# Building a three-helix minibinder against an AcrR-family regulator

The target here is a DNA-binding transcriptional regulator of the AcrR family from Actinomycetes, and the binder is a 63-residue minibinder with three helices. Regulators of this family typically grip DNA through a helix-turn-helix near the N-terminus.

The chemical problem is a mixed surface. The target offers greasy or aromatic side chains (Ile17, Phe42, Val53, Met55, Tyr59) right beside a strongly basic set (Arg6, Arg8, Arg20, Arg61, Arg63, Lys65), with polar Gln57 and His58 in between and acidic Glu14 and Asp64 at the edges. A binder has to cover grease and answer charge within a small footprint.

Structures and binding outcomes alike are computed here; nothing was measured.

Target sequence: MGTVVRRRSNAVTEEAIAERRVEILRSTASVIVHSGLSGCSFGAVSDATGFSVGMIQHYFRTRDKLIEACVEHRMEESEAEWRQIASRDGEADAARKLRGLIDYAVMGEKDFTDAWGFWFELYAAARLDPSLAEKVNDRLRYWQRLFTEAIQDALDSGQAVTDRTVEDVVNSVLGLTDGLAFQAINGTFGMTAPRMHTILHSFVESELQLPRATAGVTAVDYH

Starting binder: GLREFARRYLAEFEALVAAGDDPPEPNYEEMIRNIRALLAGEATPEFVEEMREFLEEDRVLRG

The two are predicted to dock like this:
Amino acid sequence: MGTVVRRRSNAVTEEAIAERRVEILRSTASVIVHSGLSGCSFGAVSDATGFSVGMIQHYFRTRDKLIEACVEHRMEESEAEWRQIASRDGEADAARKLRGLIDYAVMGEKDFTDAWGFWFELYAAARLDPSLAEKVNDRLRYWQRLFTEAIQDALDSGQAVTDRTVEDVVNSVLGLTDGLAFQAINGTFGMTAPRMHTILHSFVESELQLPRATAGVTAVDYH
Amino acid sequence: GLREFARRYLAEFEALVAAGDDPPEPNYEEMIRNIRALLAGEATPEFVEEMREFLEEDRVLRG
């Protein structure tokens, strides 16, 4: 264990406690991204934050509770961010909202590696851990609901046309997103976040018979 | 006060150890030793200050 400078507590308020918890949880997510879930220990989080192991144990009695809170916090951040983006235009047409959702699904929370690296660690662990599987499923159900609503709205407005079920289109989009993200994070298939973005928009436009987006609407720097 | 909080805190960590199913990490032994030392009047000033901080946070969250 390296030299750890114990951080001093100032005035104790609910706000200060919540901020400290968030700092620990964000560092926990970073540890998971860079060292894997197996490398996520109270010791590793202590090194990353400068808080003592005792302090972290004070907030999160067990490693499982620390990881569970970390996952819940990442979901809360994502939901809040999308709500802010979605409320911004108010009267955007359904196709524009759907394209915005695709943009957010690719480039969302943090940089690409931080965001997708975190979730792929959880996806892998979920296979043998029912508690984590439920958290991963909660994430997938949230995204499924968002895409279902956006695609249904585009169909209802007449901007989209399909002879497939909405459920199948949504599952195709989500499956392709996860698969392309996995390729992009590894880089071994020549996949990049910009290529993933282009492929997803092209796929959705073809599946729903949408006009191609104009330049400058879909071009995004993901790094 | 501090001693009552410390006894409750100790019981919580002892219960985690007694459950027996925790992975090798986290290690609760150091926390248990430190709390027992506090109850015996033998804790370091640094740990006593840490426990006072935990008590104050507990009061805020319970209030």

In the starting model, helix 1 of the binder brings Tyr9, Glu12 and Phe13 to the target's Gln57, His58 and Arg61. Helix 2 adds Tyr28 and Met31, and helix 3 lays down Glu50, Glu53, Phe54, Glu56, Glu57, Val60 and Leu61. This design is the first reference, and each trial edits the current reference.

## Trial 1: Phe54Leu and Glu57Lys

If Phe54Leu and Glu57Lys are introduced together, the predicted verdict for binding is a large impairment. The reference stays.

Both residues sit on helix 3. In the reference, Phe54 packs against the target's Gly54, Met55 and His58. Glu57 forms a salt bridge with Arg20, hydrogen-bonds to His58 and Tyr59, and packs on Val12, Ile17 and Tyr59. The model finds no trustworthy docked arrangement for the variant, so its new contacts can't be read. A likely factor is Lys57, which would put a positive charge where Glu57 had met Arg20, but the pair doesn't separate the two edits.

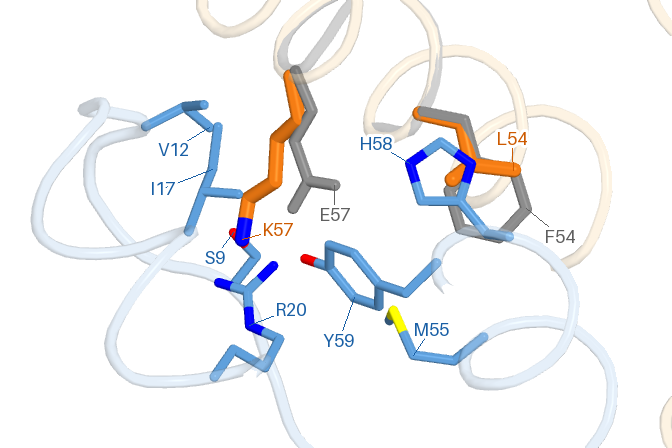
Phe54Leu and Glu57Lys laid onto the earlier design's pose, old side chains gray and new ones orange, with target residues Val12, Ile17, Arg20, Met55, His58 and Tyr59 among those in blue. In every panel, a dashed line is a polar contact in that particular model; some don't hold up in repeat predictions, and the text doesn't count them.

## Trial 2: Glu50Tyr and Leu61Phe

Variant Glu50Tyr, Leu61Phe on the binder; predicted affinity strongly decreased relative to the reference, which is kept.

These positions lie toward opposite ends of helix 3. Glu50 hydrogen-bonds to the target's Ser52, and Leu61 packs on Ile17. Again the model doesn't settle on a reliable pose. Both replacements are bulky aromatics, so crowding is a possible cause, though which edit does the harm stays open.

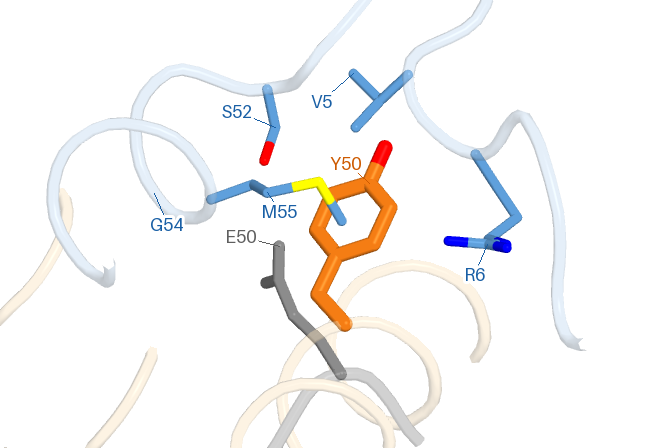
Glu50Tyr, with target residues Val5, Arg6, Ser52, Gly54 and Met55.

## Trial 3: Asn27Thr and Leu61Gln

The predicted outcome for Asn27Thr with Leu61Gln, with the reference as the point of comparison, is a gain. The double variant becomes the new reference.

Asn27, on helix 2, has only a marginal contact with the target's Gln57. Thr27 packs on Val53 and hydrogen-bonds to Gln57. On helix 3, Gln61 still packs on Ile17, as Leu61 did. The visible new contacts are at position 27, where threonine probably suits the spot by offering a methyl and a hydroxyl together. The trial doesn't isolate that edit, however.

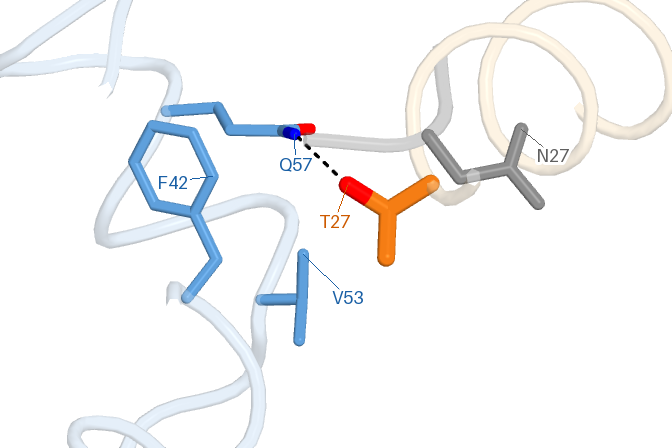
Asn27Thr, with target residues Phe42, Val53 and Gln57.

## Trial 4: Tyr9Leu, Glu46Asp and Glu57Tyr

With Tyr9Leu, Glu46Asp and Glu57Tyr introduced, the predicted verdict is a large impairment. The reference is unchanged.

Tyr9, on helix 1, hydrogen-bonds to the target's His58 and packs on Arg61. Glu57 holds its salt bridge with Arg20 and its polar contacts with His58 and Tyr59. Glu46, on helix 3, has no steady contact to lose. The variant gives no dependable pose. Tyr57 has no negative charge to offer Arg20 and Leu9 can't hydrogen-bond through its side chain, so either may contribute.

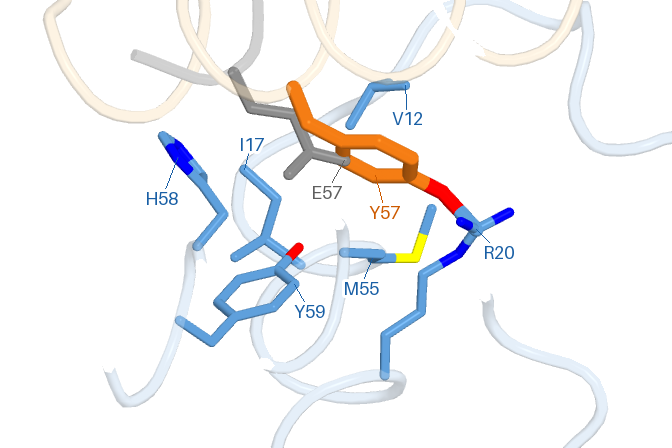
Glu57Tyr, with target residues Val12, Ile17, Arg20, Met55, His58 and Tyr59.

## Trial 5: Tyr9Asn, Glu25Ile and Glu46Val

Variant Tyr9Asn, Glu25Ile, Glu46Val on the binder; affinity predicted to be greatly decreased relative to the reference, which carries on.

This time the contacts are readable. Asn9 hydrogen-bonds to the target's Arg61, but the hydrogen bond to His58 and the packing on Arg61 are gone. In the loop before helix 2, Ile25 packs on Phe42 just as Glu25 did. Position 46 touches nothing before or after, and the binder's Tyr28 gains packing on Phe42. The clearest loss is the aromatic ring at position 9, a plausible but unisolated reason.

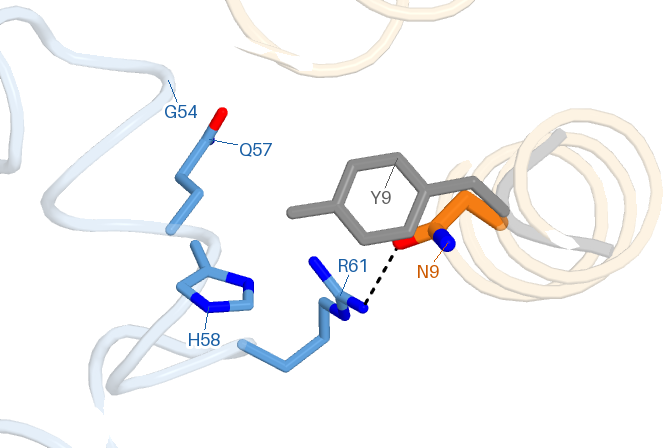
Tyr9Asn, with target residues Gly54, Gln57, His58 and Arg61.

## Trial 6: Glu53Tyr and Val60Tyr

The predicted outcome for Glu53Tyr with Val60Tyr, set against the reference, is a wash. The reference remains.

Both sit on helix 3. Glu53 makes a salt bridge with the target's Arg8 in this reference; Tyr53 instead hydrogen-bonds to Arg20 and packs on Met55. Tyr60 keeps Val60's packing on Val12, Thr13, Glu14 and Ile17 and adds a hydrogen bond to the backbone of Glu14. Elsewhere, Glu57 also packs on His58, while Met31 loses Gly54. The gains and losses may simply offset.

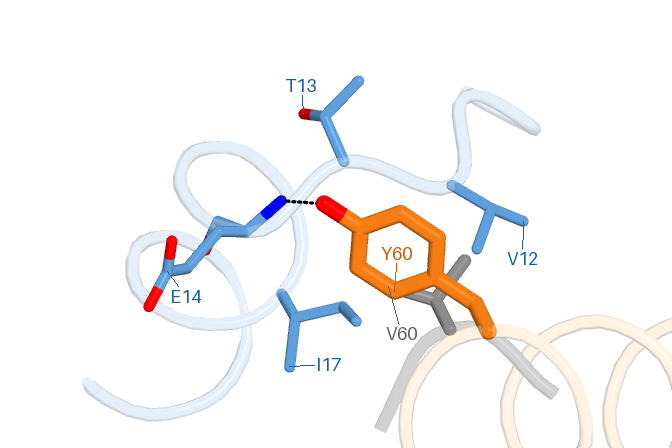
Val60Tyr, with target residues Val12, Thr13, Glu14 and Ile17.

## Trial 7: Glu12Phe, Glu50Asn and Glu57Ala

Introducing Glu12Phe, Glu50Asn and Glu57Ala brings a predicted verdict of large impairment. The reference holds.

All three replaced residues are acidic and in contact. On helix 1, Glu12 has a salt bridge with the target's Arg61; on helix 3, Glu50 hydrogen-bonds to Ser52 and Glu57 pairs with Arg20. The model gives no reliable pose for the variant. Removing three negative charges from a binder facing a basic surface is a reasonable explanation, without saying which matters most.

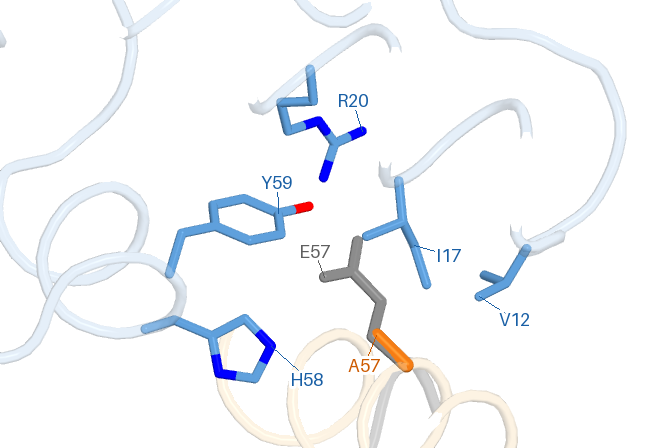
Glu57Ala laid onto the earlier design's pose, with target residues Val12, Ile17, Arg20, His58 and Tyr59.

## Trial 8: Glu12Arg and Glu57Gln

Variant Glu12Arg, Glu57Gln on the binder; modelled affinity far below that of the reference, which is retained.

Arg12 would bring a positive charge to the place where Glu12 pairs with the target's Arg61. Gln57 is close to Glu57 in size and still polar, but it is neutral and can't form the salt bridge with Arg20. No credible pose emerges. Charge is the likely theme at both positions, though the edits come as a pair.

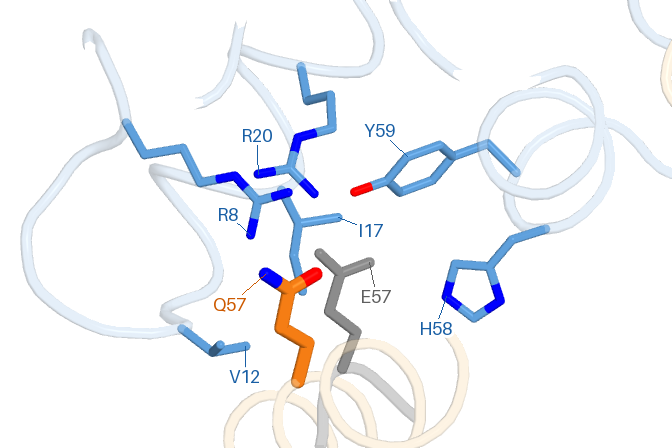
Glu57Gln laid onto the earlier design's pose, with target residues Arg8, Val12, Ile17, Arg20, His58 and Tyr59.

## Trial 9: Phe13Leu and Phe54Leu

The predicted outcome for Phe13Leu with Phe54Leu, compared with the reference, is a heavy loss. The reference stands.

Leu54 keeps packing on the target's Gly54, Met55 and His58. On helix 1, Phe13 had packed on Gln57 and Arg61, whereas Leu13 makes only slight contact with Gln57. Tyr9 also trades its His58 and Arg61 contacts for a hydrogen bond to Gln57, and Leu16 loses Arg61. New packing by Pro23 on Arg63 and Tyr28 on Phe42 doesn't compensate in the prediction. The smaller, non-aromatic side chain at 13 may be part of the reason.

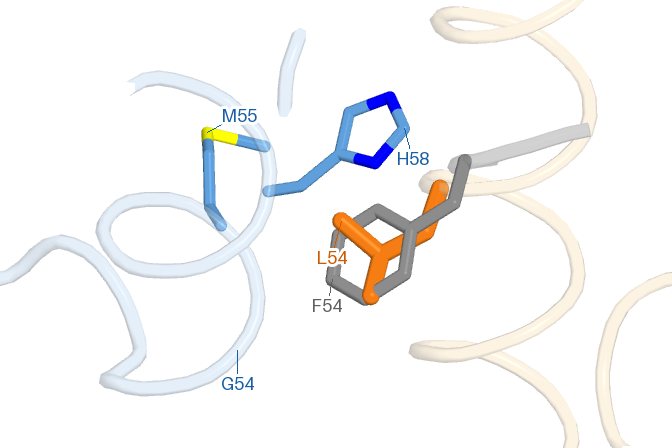
Phe54Leu, with target residues Gly54, Met55 and His58.

## Trial 10: Phe13Glu and Tyr28Trp

If Phe13Glu and Tyr28Trp go in, the predicted verdict is impairment. The reference doesn't move.

Glu13 gains a salt bridge with the target's Arg61 but loses Phe13's packing on Gln57 and Arg61. On helix 2, Trp28 keeps Tyr28's packing on Gln57 and its hydrogen bond to the backbone of Arg61, and adds packing on Thr62. Phe54 loses Gly54. One reading is that charge at position 13 doesn't replace the lost aromatic surface.

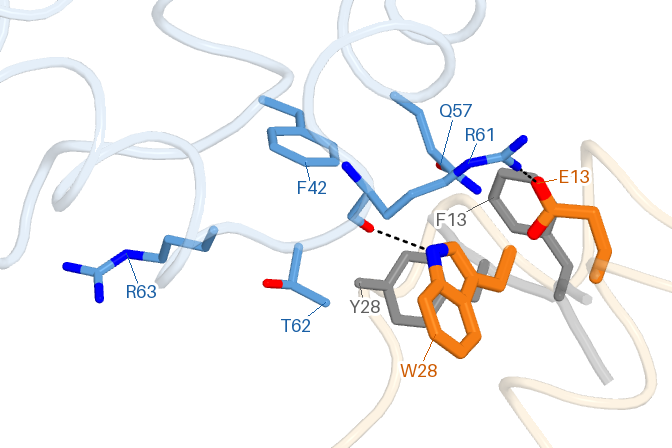
Phe13Glu and Tyr28Trp, with target residues Phe42, Gln57, Arg61, Thr62 and Arg63.

## Trial 11: Glu46Lys and Glu53Ala

Variant Glu46Lys, Glu53Ala on the binder; predicted affinity matched to the reference, which is kept.

Position 46 has no steady target contact with either side chain. Ala53 loses the salt bridge between Glu53 and the target's Arg8 and puts nothing in its place. That bridge therefore seems to contribute little in the model, perhaps because it is exposed to water.

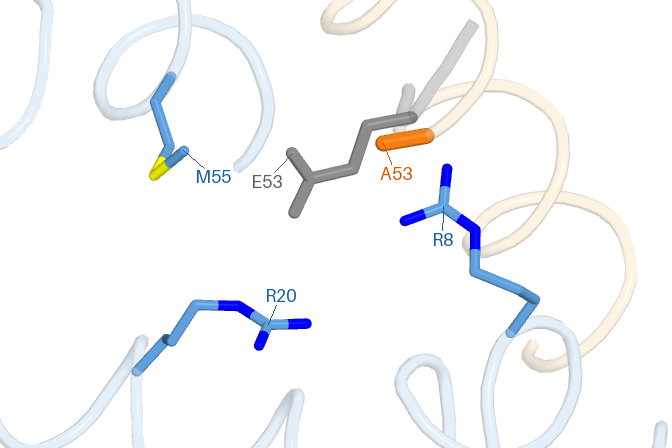
Glu53Ala, with target residues Arg8, Arg20 and Met55.

## Trial 12: Leu16Asp, Gly20Ser and Gln61Leu

The predicted outcome for Leu16Asp, Gly20Ser and Gln61Leu, with the reference as the point of comparison, is a gain. The triple variant takes over as the reference.

On helix 1, Asp16 keeps Leu16's packing on the target's Arg61 and adds a salt bridge to it. In the following loop, Gly20 made no contact, while Ser20 packs on Thr62 and hydrogen-bonds to Asp64. Leu61 packs on Ile17, as Gln61 did. Nearby, Asp22 packs on Arg63 and hydrogen-bonds to its backbone, and Tyr9 adds packing on His58. Tyr28 gives up its contacts with Gln57 and the Arg61 backbone, and Phe54 loses Gly54. Better charge matching to the basic stretch is a fair inference, but the three edits share the result.

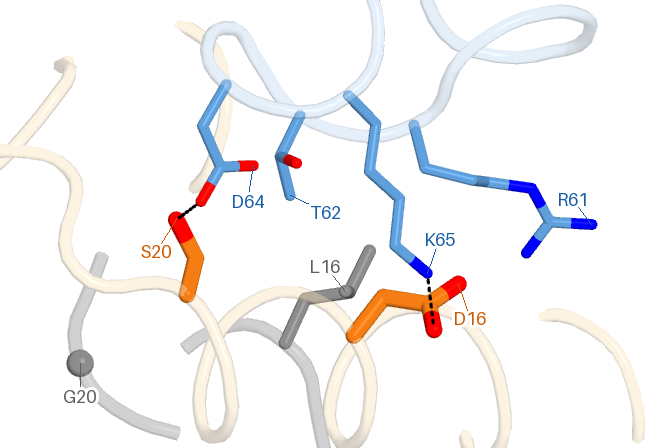
Leu16Asp and Gly20Ser, with the old binder laid onto the new pose and target residues Arg61, Thr62, Asp64 and Lys65.

## Trial 13: Tyr9Phe and Thr27Asp

With Tyr9Phe and Thr27Asp in place, the predicted verdict is no change. The reference stays put.

Phe9 loses the hydrogen bond to the target's His58 and the packing on Arg61, but still packs on His58. Asp27 keeps the packing on Val53 and the hydrogen bond from its own backbone to Gln57, losing only the side-chain one. Asp16 adds packing on Lys65, Met31 on Gln57 and Phe54 on Gly54. Those additions may balance the losses.

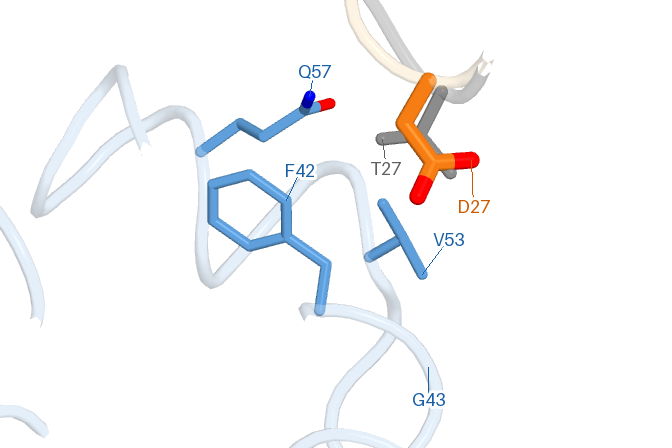
Thr27Asp, with target residues Phe42, Gly43, Val53 and Gln57.

## Trial 14: Phe13Arg and Phe54Thr

Variant Phe13Arg, Phe54Thr on the binder; predicted affinity much decreased relative to the reference, which goes forward unaltered.

Arg13 places a positive charge close to the target's Arg61, where Phe13 had packed. Thr54 keeps contact with His58 but loses Met55. Glu12 now packs on Arg61 without its salt bridge, Tyr9 swaps its His58 hydrogen bond for one to the Gly54 backbone, and Ser20 loses Thr62. Phe5 gains packing on His58. Like-charge repulsion and lost aromatic surface both fit the result.

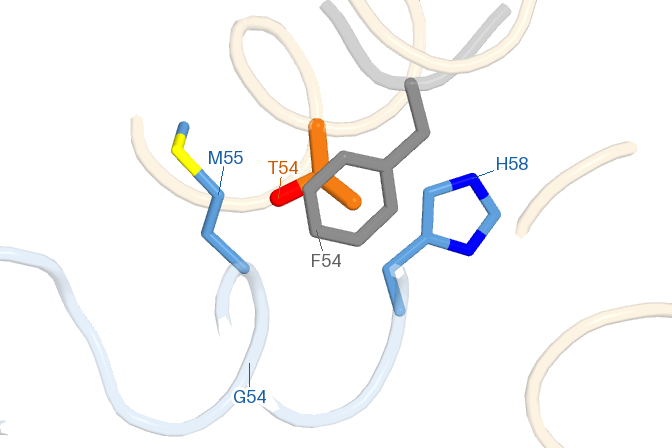
Phe54Thr, with target residues Gly54, Met55 and His58.

## Trial 15: Phe5Tyr, Thr27Asp and Tyr28Asp

The predicted outcome for Phe5Tyr, Thr27Asp and Tyr28Asp, against the reference, is a wash. The reference is not replaced.

Tyr5, on helix 1, makes only a faint contact with the target's His58. Asp27 keeps Val53 and its backbone hydrogen bond to Gln57, and adds packing on Phe42. Asp28 drops Tyr28's packing on Phe42 and Thr62 and its hydrogen bond to the Arg63 backbone, gaining one to Gln57. Asp22 loses Arg63 and Tyr9 loses its packing on His58, while Met31 gains Gln57 and Phe54 gains Gly54. The contacts don't clearly explain why this comes out even.

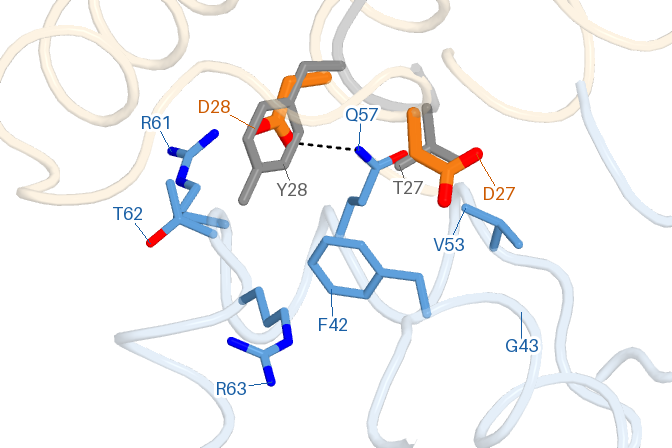
Thr27Asp and Tyr28Asp, with target residues Phe42, Gly43, Val53, Gln57, Arg61, Thr62 and Arg63.

## Trial 16: Ala11Glu and Tyr28Asp

Put Ala11Glu and Tyr28Asp into the binder and the predicted verdict is impairment. The reference is retained.

Position 11, on helix 1, has no steady target contact either way. Asp28 makes the same exchange as in the previous trial, ending with a hydrogen bond to the target's Gln57. Asp22 gains a salt bridge with Arg63, but Asp21 now sits near Asp64, a like charge, and Thr27 loses its side-chain hydrogen bond to Gln57. That acidic crowding may contribute; the contacts don't show what Glu11 does.

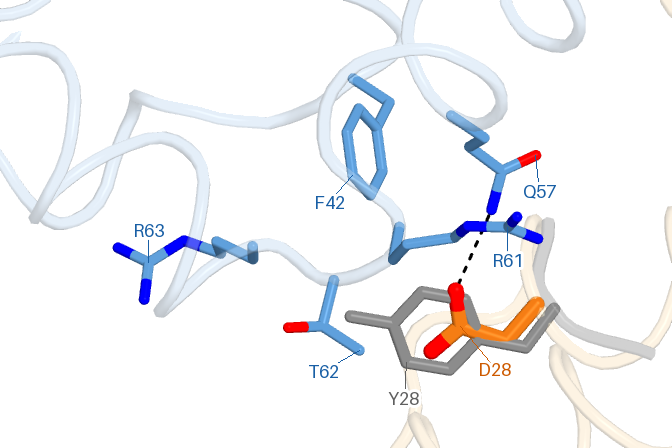
Tyr28Asp, with target residues Phe42, Gln57, Arg61, Thr62 and Arg63.

## Trial 17: Tyr9Thr and Glu56Met

Variant Tyr9Thr, Glu56Met on the binder; affinity expected to be far lower than the reference's, so the reference persists.

Thr9 has no steady contact, so Tyr9's hydrogen bond to the target's His58 and its packing on His58 and Arg61 all vanish. On helix 3, Met56 packs on Val12 as Glu56 did. Thr27 loses its backbone hydrogen bond to Gln57, and Phe54 gains Gly54. Threonine is probably too small to fill the space of the tyrosine ring.

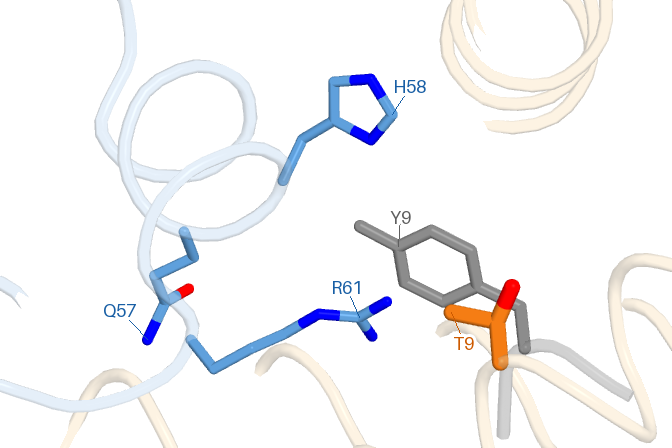
Tyr9Thr, with target residues Gln57, His58 and Arg61.

## Trial 18: Tyr9Glu and Thr27Trp

The predicted outcome for Tyr9Glu with Thr27Trp, measured against the reference, is a large loss. The reference is kept.

Glu9 forms a salt bridge with the target's Arg61 but gives up His58. Trp27 packs on Phe42, Gly43 and Val53 and keeps the backbone hydrogen bond to Gln57, without the side-chain one. Asp16, Met31 and Phe54 add packing on Lys65, Gln57 and Gly54. So extra contacts accompany a worse prediction; losing the aromatic ring at 9 is one candidate cause.

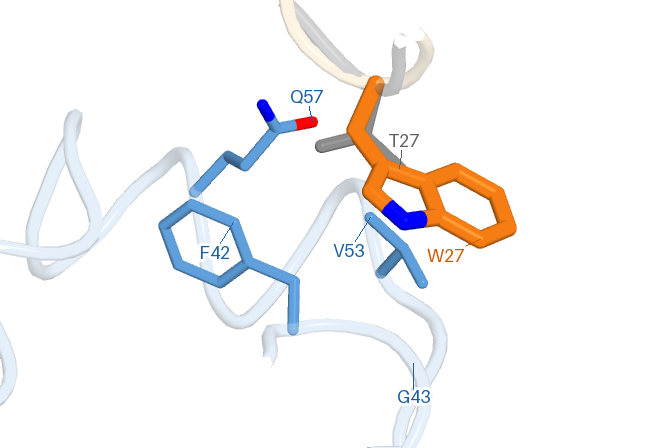
Thr27Trp, with target residues Phe42, Gly43, Val53 and Gln57.

## The final design

The overall best is the reference set in trial 12, predicted to be far better than the starting design. It differs from the start by Leu16Asp, Gly20Ser and Asn27Thr; position 61 is leucine again.

Final binder: GLREFARRYLAEFEADVAASDDPPEPTYEEMIRNIRALLAGEATPEFVEEMREFLEEDRVLRG

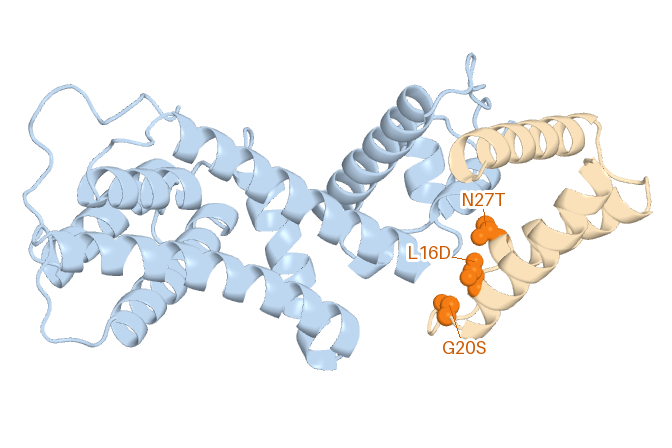
The whole final complex, target pale blue and binder pale orange, with the side chains that differ from the start as orange spheres.

## What this target wants from a binder

The predictions favor an aromatic side chain at binder position 9, against the target's His58. Phenylalanine holds level there alongside Thr27Asp, while leucine, asparagine, threonine and glutamate all appear in variants that fall far behind. Phenylalanine is also the safer choice at 13, beside Gln57 and Arg61, and at 54, beside Met55 and His58. Every replacement tried at either position sits in a weaker variant, though always with a partner edit.

Acidic residues suit the basic patches. Keep glutamate at 57 for Arg20, His58 and Tyr59: lysine, tyrosine, alanine and glutamine all accompany large predicted losses. Glu12 and Asp16 both answer Arg61, and Glu50 reaches Ser52; the evidence for each comes from combined edits. Avoid placing positive charge near Arg20 or Arg61.

Small polar residues fit at 20, near Thr62 and Asp64, and at 27, near Val53 and Gln57, where aspartate also holds level in two combinations. Position 61 needs to pack on Ile17, which leucine and glutamine both do.

Position 53 looks forgiving, since tyrosine and alanine both come out even. Position 28 is unsettled, because aspartate holds level in one combination and loses in another. The broader lesson is that added contacts alone don't guarantee a better prediction: keep the aromatic anchors and the matched charges first, then improve the edges.